# Mutating a nanobody against a Thermicanus RNA 2',3'-cyclic phosphodiesterase

The target is an RNA 2',3'-cyclic phosphodiesterase from Thermicanus, possibly a single domain of it, and the binder is a 126-residue nanobody. Every structure and every effect on binding described here is computed rather than measured.

Target sequence: MQDKKARVFIAIPFPGDQRPLISSWMEKAKKKIPFKRWVHQDDLHITLQFLGDTPAELLPSVRKKLHLLVQENPPFSLLLTGLGFFGKKEAPRVLWGAVDGVDGAFKQLLTLRQKVVQLMGEIGFQPEERPYRPHLTLARHYMEGEAPFPPLHELERGKRGIPPFPASKEVPLPFLVNEIVLYKTHFGQTPMYEVLDRFPLRGPASPHQYFNAKPS

Starting nanobody: QVQLQESGGGLVQAGGSLRLSCAASGSISSDNVMGWYRQAPGKEREFVAGINTDGDTDYADSVKGRFTISRDNAKNTVYLQMNSLKPEDTAVYYCAVLALVVDEDGNGPYDEDLYWGQGTQVTVSS

Here is the predicted structure of the unmutated complex.
Amino acid sequence: MQDKKARVFIAIPFPGDQRPLISSWMEKAKKKIPFKRWVHQDDLHITLQFLGDTPAELLPSVRKKLHLLVQENPPFSLLLTGLGFFGKKEAPRVLWGAVDGVDGAFKQLLTLRQKVVQLMGEIGFQPEERPYRPHLTLARHYMEGEAPFPPLHELERGKRGIPPFPASKEVPLPFLVNEIVLYKTHFGQTPMYEVLDRFPLRGPASPHQYFNAKPS
Amino acid sequence: QVQLQESGGGLVQAGGSLRLSCAASGSISSDNVMGWYRQAPGKEREFVAGINTDGDTDYADSVKGRFTISRDNAKNTVYLQMNSLKPEDTAVYYCAVLALVVDEDGNGPYDEDLYWGQGTQVTVSS
Repeated sequence: MQDKKARVFIAIPFPGDQRPLISSWMEKAKKKIPFKRWVHQDDLHITLQFLGDTPAELLPSVRKKLHLLVQENPPFSLLLTGLGFFGKKEAPRVLWGAVDGVDGAFKQLLTLRQKVVQLMGEIGFQPEERPYRPHLTLARHYMEGEAPFPPLHELERGKRGIPPFPASKEVPLPFLVNEIVLYKTHFGQTPMYEVLDRFPLRGPASPHQYFNAKPS
Repeated sequence: QVQLQESGGGLVQAGGSLRLSCAASGSISSDNVMGWYRQAPGKEREFVAGINTDGDTDYADSVKGRFTISRDNAKNTVYLQMNSLKPEDTAVYYCAVLALVVDEDGNGPYDEDLYWGQGTQVTVSS
């Protein structure tokens, strides 16, 4: 018997202590907004690179590259700033939480992703040619037979019996990026993703990347 | 949009055979996983078999040696050959596809998405 391939991707996990806030909103939203699949809170993540079906013998090389990568890349903070979607306005394929950053943090995310793509290319993974658009997926596959998907601002502001989304451009939700994770996808399971390995970001911090709260 | 068209279910005697087919249409990434799940009355939906575009297969223990999954990549069609059928194989069989999503303008991939068929009944009589 041989386990030949694992379907894997590299991602930033959404911090565990903030997942219930997002999940609480999703549980109320799914009663009113007919997406076929809503993301389990333990599956919340921001994808850096899909690797696809990967031979098991390549996984040690993937792990080695990611281990080296994180030694030179420090933790940083990002912001959730509202909602967005991919696909048709009336029936989106994906509903997502919008990701941004301050003081160069968004550029740091893009640079981290570029480094991942470069290192995976050294072991034979071909990068996606389309533009990278980081996001936090919340739901998939709007069911068009119900009603047209409502305007985003109605979801963000808490209309239709749904509370406001926990983040907006006016009141963004900060979250810490302190690790990257190698996930395995399990077809038809919930939660869908198994953590194969965690890679804490350990690079030298710059002063503007950390939030030092002063006691009052 | 991705659409799944299942066929091949029906009634069969124990020890018999059936072949299920599922054709996927629409914007589907070339790197996908196709497969089959089943749900018997009063039970949870369970994995049966899966196959990727390179032909690598996986099977639930309960069907190993009796069921064979295959695919035609050019037609985006997956097949399940079910031999030596038992009454406990009675269930609604669902086609499923895991694929990367692209939008109508060719942008993406933004996420992987799981698409389900409507199901086809397989009934195995004694």

Residues are numbered sequentially along each chain, not by an antibody numbering scheme.

In the starting model, the nanobody gathers V33, Y37, F47, A96, L98 and L114 around F187, an aromatic residue on a target loop. Elsewhere its acidic side chains form salt bridges with basic ones on the target's strands: D31 and E112 with R7, D54 and D56 with K5, D111 with R140, and D113 with R37. The long CDR3 also reaches the target loop bearing E128, R130 and R133.

Each step makes one mutation in the best design so far and compares the result with that design.

## Step 1: D111G

D111, in the nanobody's CDR3, packs against and hydrogen-bonds to target T137 and forms a salt bridge with R140. Replacing it with glycine leaves computed binding about the same, and the starting design is kept.

G111 only grazes R140, and the nanobody's Y37 loses its hydrogen bond to the backbone of target F187. However, CDR3 residues V101 and D103 now pack on target F86, and Y110 makes a backbone hydrogen bond to R140. These new contacts may offset the losses.

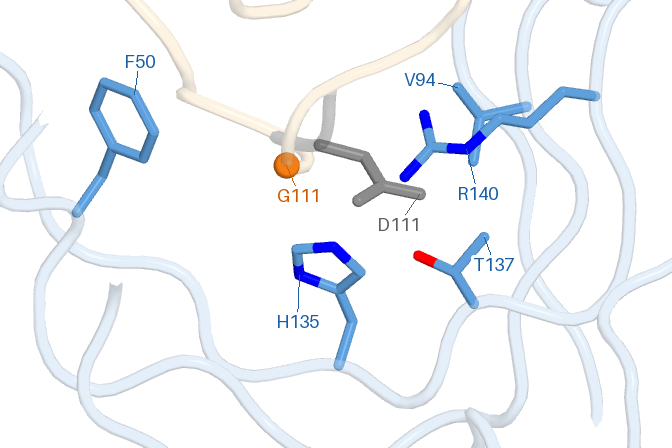
D111G near target T137 and R140, with the old side chain in gray, the new residue in orange and target residues in blue. Dashes in these pictures mark polar contacts in a single prediction; the text goes by what most predictions agree on, which may be fewer bonds.

## Step 2: N52H

N52, in CDR2, packs against target D53. N52H probably makes little difference to binding, so it is not carried forward.

The histidine hydrogen-bonds to D53. One polar side chain has replaced another beside the same carboxylate, and the two seem to serve about equally well.

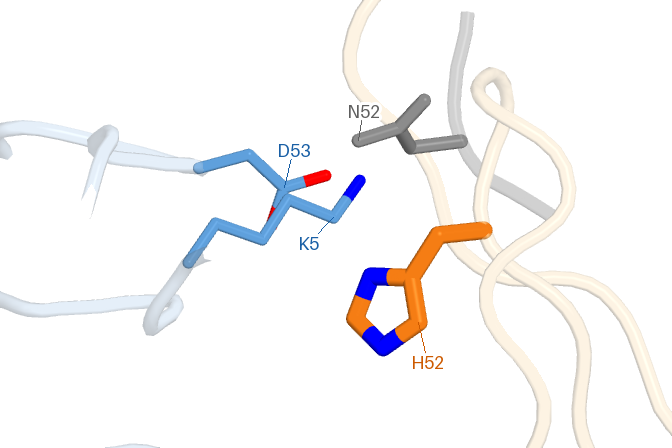
N52H with target K5 and D53.

## Step 3: L98E

L98, in CDR3, packs on target F187 and M192. Glutamate here brings a large predicted regression from the best design so far, and leucine stays.

The mutant cannot be placed on the target with confidence, so there are no new contacts to read. A likely cause is that a carboxylate gives up water at great cost, and neither phenylalanine nor methionine can repay it.

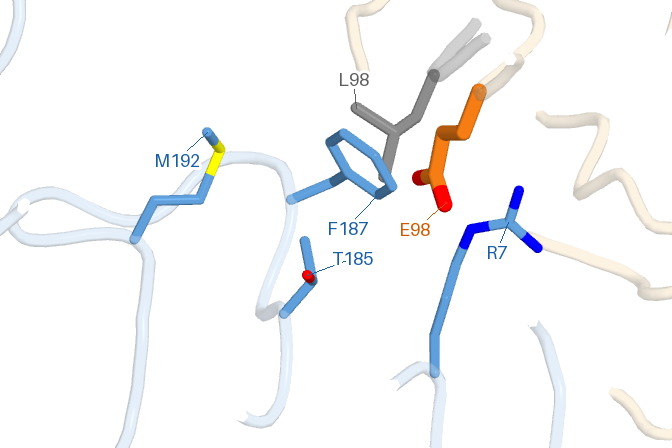
L98E with target R7, T185, F187 and M192.

## Step 4: N32V

N32, in CDR1, makes only glancing contact with target R7. N32V is predicted to be unfavorable for binding and is dropped.

Valine is just as peripheral to R7. The hydrogen bond from the nanobody's D111 to target T137 disappears, but step 1 gave that up at no net cost, so the contacts do not explain the result. Perhaps asparagine suits the shape of CDR1 better.

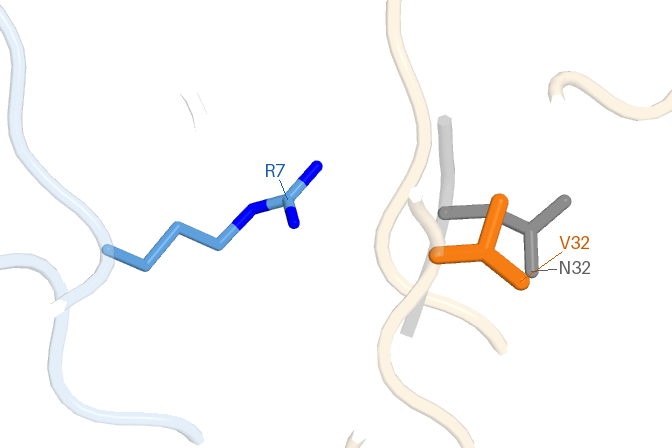
N32V beside target R7.

## Step 5: G35T

G35, at the end of CDR1, lies just within reach of target F187. For G35T, the model expects binding to fall sharply, and glycine is retained.

No reliable bound arrangement emerges. Glycine has no side chain, and the space it leaves may be what lets F187 settle among the surrounding nanobody residues. A branched threonine would intrude on that space.

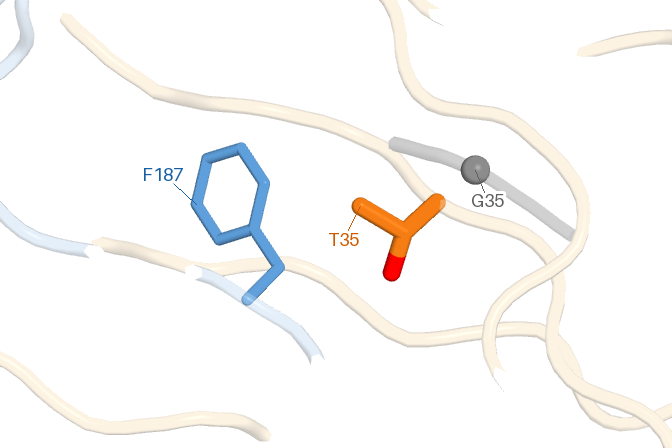
G35T beside target F187.

## Step 6: L98Y

This step exchanges the nanobody's L98, which rests on target F187 and M192, for tyrosine. Computed binding is weaker, and the mutation is set aside.

Y98 keeps both partners and also packs on target R7 and T185, while nanobody D111 again loses its hydrogen bond to T137. Touching more residues does not guarantee a better fit. The ring may preserve the nonpolar contact that glutamate could not offer, yet be too bulky to sit as well as leucine.

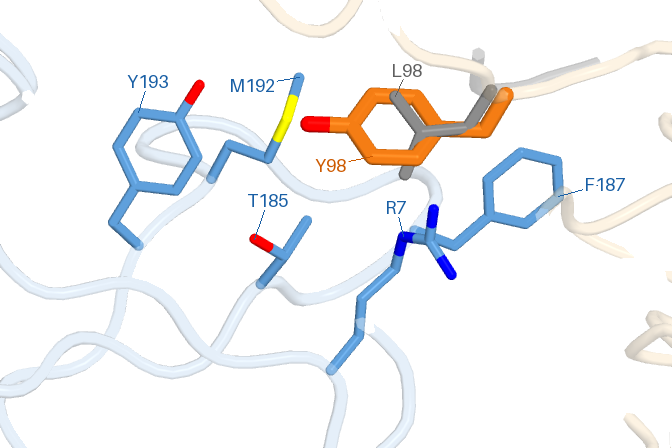
L98Y with target R7, T185, F187, M192 and Y193.

## Step 7: V97N

V97, near the base of CDR3, scarcely meets target F187. V97N probably impairs binding, so valine stays.

Asparagine has equally little contact with F187. The hydrogen bond between nanobody D111 and target T137 is lost once more, which again is not a sufficient explanation. Valine favors strand geometry and may help support CDR3 from within the nanobody.

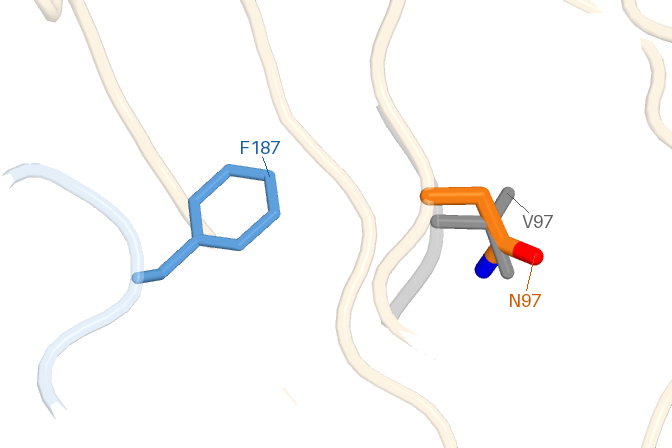
V97N beside target F187.

## Step 8: E112S

E112, in CDR3, packs on target R7 and F50, forms a salt bridge with R7 and makes a backbone hydrogen bond to R140. With serine, the prediction is a regression from the best design so far, and the mutation is discarded.

S112 keeps the backbone bond and adds a hydrogen bond to target Y193, but the salt bridge and the packing are gone. Glutamate's length and charge both appear useful here, and a short, neutral side chain supplies neither.

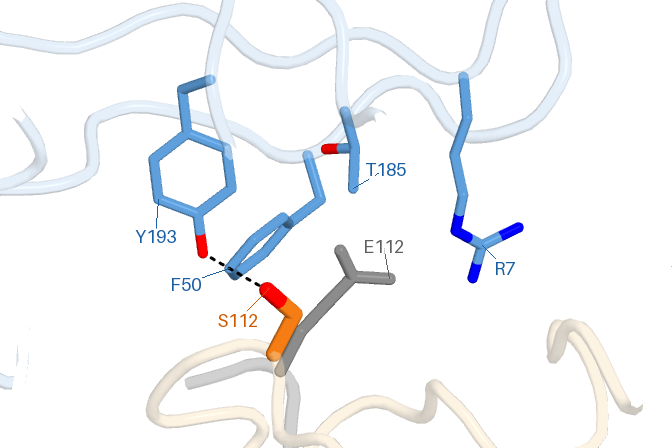
E112S with target R7, F50, T185 and Y193.

## Step 9: G50S

G50, in CDR2, has no consistent contact with the target. G50S is predicted to be favorable for binding, and the mutant becomes the best design so far.

Serine makes no consistent contact in this model either, so the interface offers no direct explanation. Replacing a flexible glycine may steady the start of CDR2. In later models that carry the mutation, S50 does pack on target F187.

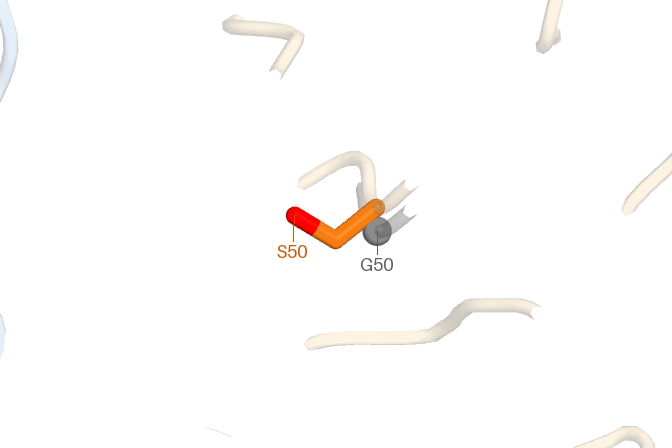
G50S, with no target residue close enough to be drawn.

## Step 10: V102K

V102, in CDR3, packs on target R130. For V102K, the model expects binding to rise, and the mutation joins G50S in the best design so far.

The lysine itself has no stable partner here, but the nanobody's D113 gains packing against target H141. Lysine is comfortable in water and may let CDR3 settle differently. Any such benefit would be indirect, since no new salt bridge from K102 appears.

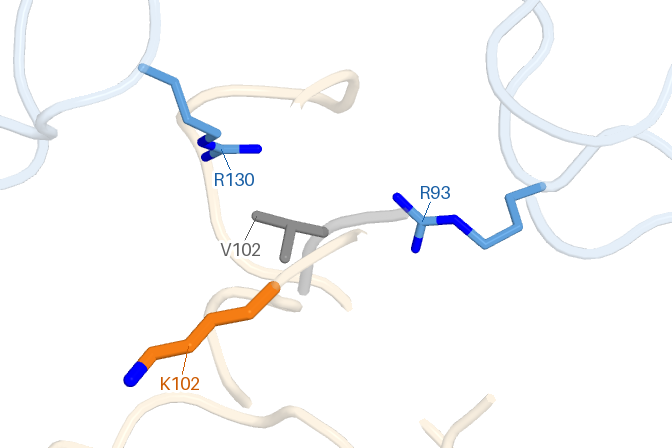
V102K with target R93 and R130.

## Step 11: D113M

In the current design, CDR3 residue D113 forms salt bridges with target R37 and R140, packs on R140 and H141, and hydrogen-bonds to H141. D113M gives weaker computed binding and is not kept.

Methionine packs on target R93, V94, R140 and H141, but the salt bridges and hydrogen bond vanish, and nanobody L98 loses contact with target M192. Among so many arginines, a negative charge is apparently worth more than extra nonpolar surface.

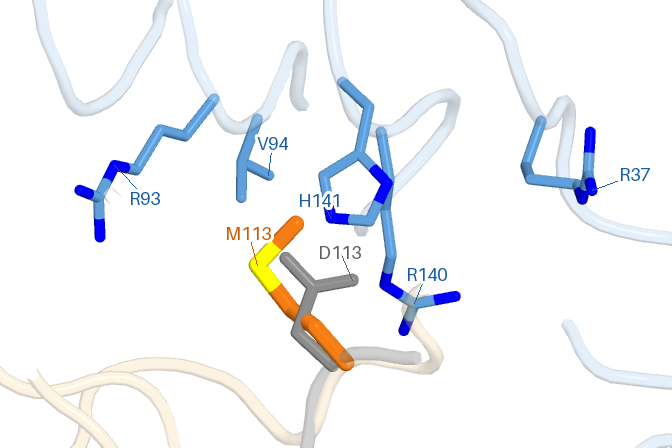
D113M with target R37, R93, V94, R140 and H141.

## Step 12: Y110F

Y110, in CDR3, began against target F86 and H135. It now packs on E128, R130, P131 and Y132 and hydrogen-bonds to the backbone of P131 and Y132. Y110F probably leaves binding much as it is, so tyrosine remains.

Phenylalanine, which lacks the hydroxyl, packs only on E128 and R130. The lost hydrogen bonds seem to add little, perhaps because water can satisfy the same groups.

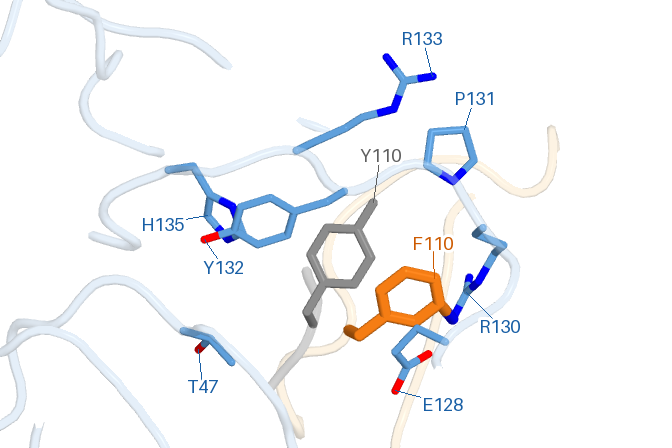
Y110F with target E128, R130, P131 and Y132.

## Step 13: G35Y

The nanobody's G35, which only brushes target F187, is now changed to tyrosine. The prediction falls far below the best design so far, and glycine stays.

Y35 packs on F187, as does nanobody W116, and L98 gains contact with target R7. But the nanobody's V33, F47 and S50 all lose their hold on F187. Together with G35T, this suggests that a side chain here occupies room the target's ring needs.

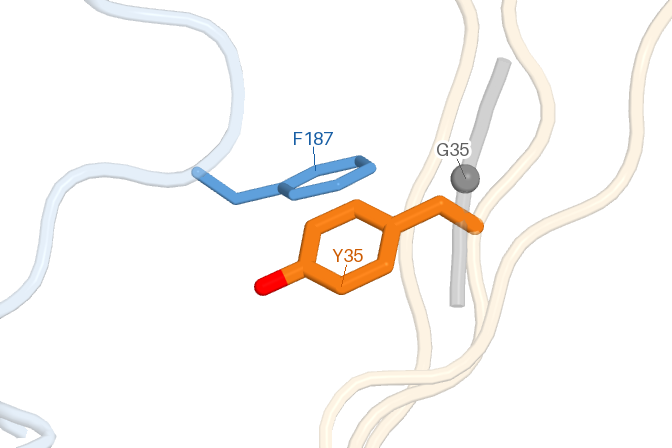
G35Y beside target F187.

## Step 14: Y110R

Arginine now replaces the nanobody's Y110, which lies along the target loop from E128 to Y132 and hydrogen-bonds to its backbone. Y110R is predicted to be favorable for binding and is carried forward.

R110 packs on target E128 and forms a salt bridge with it, and nanobody G106 regains a backbone hydrogen bond to R130. These gains appear to outweigh the nearby like charge of R130 and the lost packing of nanobody L98 on M192 and L114 on R37. Since phenylalanine changed little, the charge pairing is the likeliest source of the benefit.

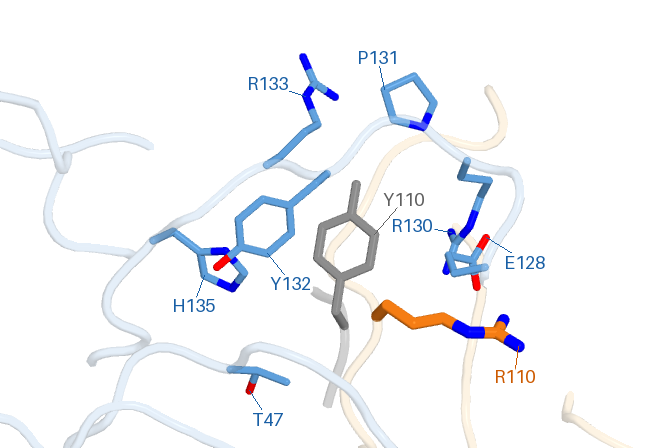
Y110R with target E128, R130, P131 and Y132.

## The resulting design

The best design overall carries G50S, V102K and Y110R. Its predicted binding is far better than that of the start, and its interface is modelled with confidence.

Final nanobody: QVQLQESGGGLVQAGGSLRLSCAASGSISSDNVMGWYRQAPGKEREFVASINTDGDTDYADSVKGRFTISRDNAKNTVYLQMNSLKPEDTAVYYCAVLALVKDEDGNGPRDEDLYWGQGTQVTVSS

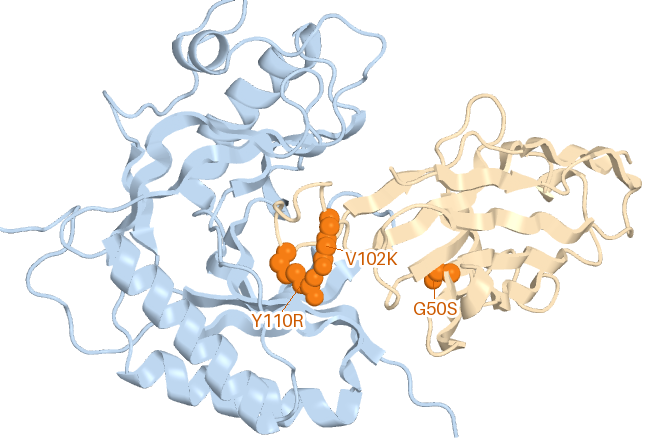
The final complex, with the target in pale blue, the nanobody in pale orange and the mutated side chains as orange spheres.

## What this target wants from a binder

The predictions favor a close-fitting, largely nonpolar pocket for target F187, lined by nanobody V33, Y37, F47, S50, A96 and L98. They favor glycine at position 35 and leucine at 98, and disfavor added bulk at either site or a negative charge at 98.

Against the target's arginines, they favor acidic side chains: nanobody E112 for R7, and D113 for R37, R93 and R140. The neutral replacements tried at both positions weaken predicted binding despite making new contacts, whereas D111 can give way to glycine in the starting design. Opposite the target's acidic E128, the preference reverses, and arginine at nanobody position 110 does better than tyrosine.

Positions with little direct contact also count. The predictions favor serine over glycine at nanobody position 50 and lysine over valine at 102, along with keeping N32 and V97, although the contacts do not establish why.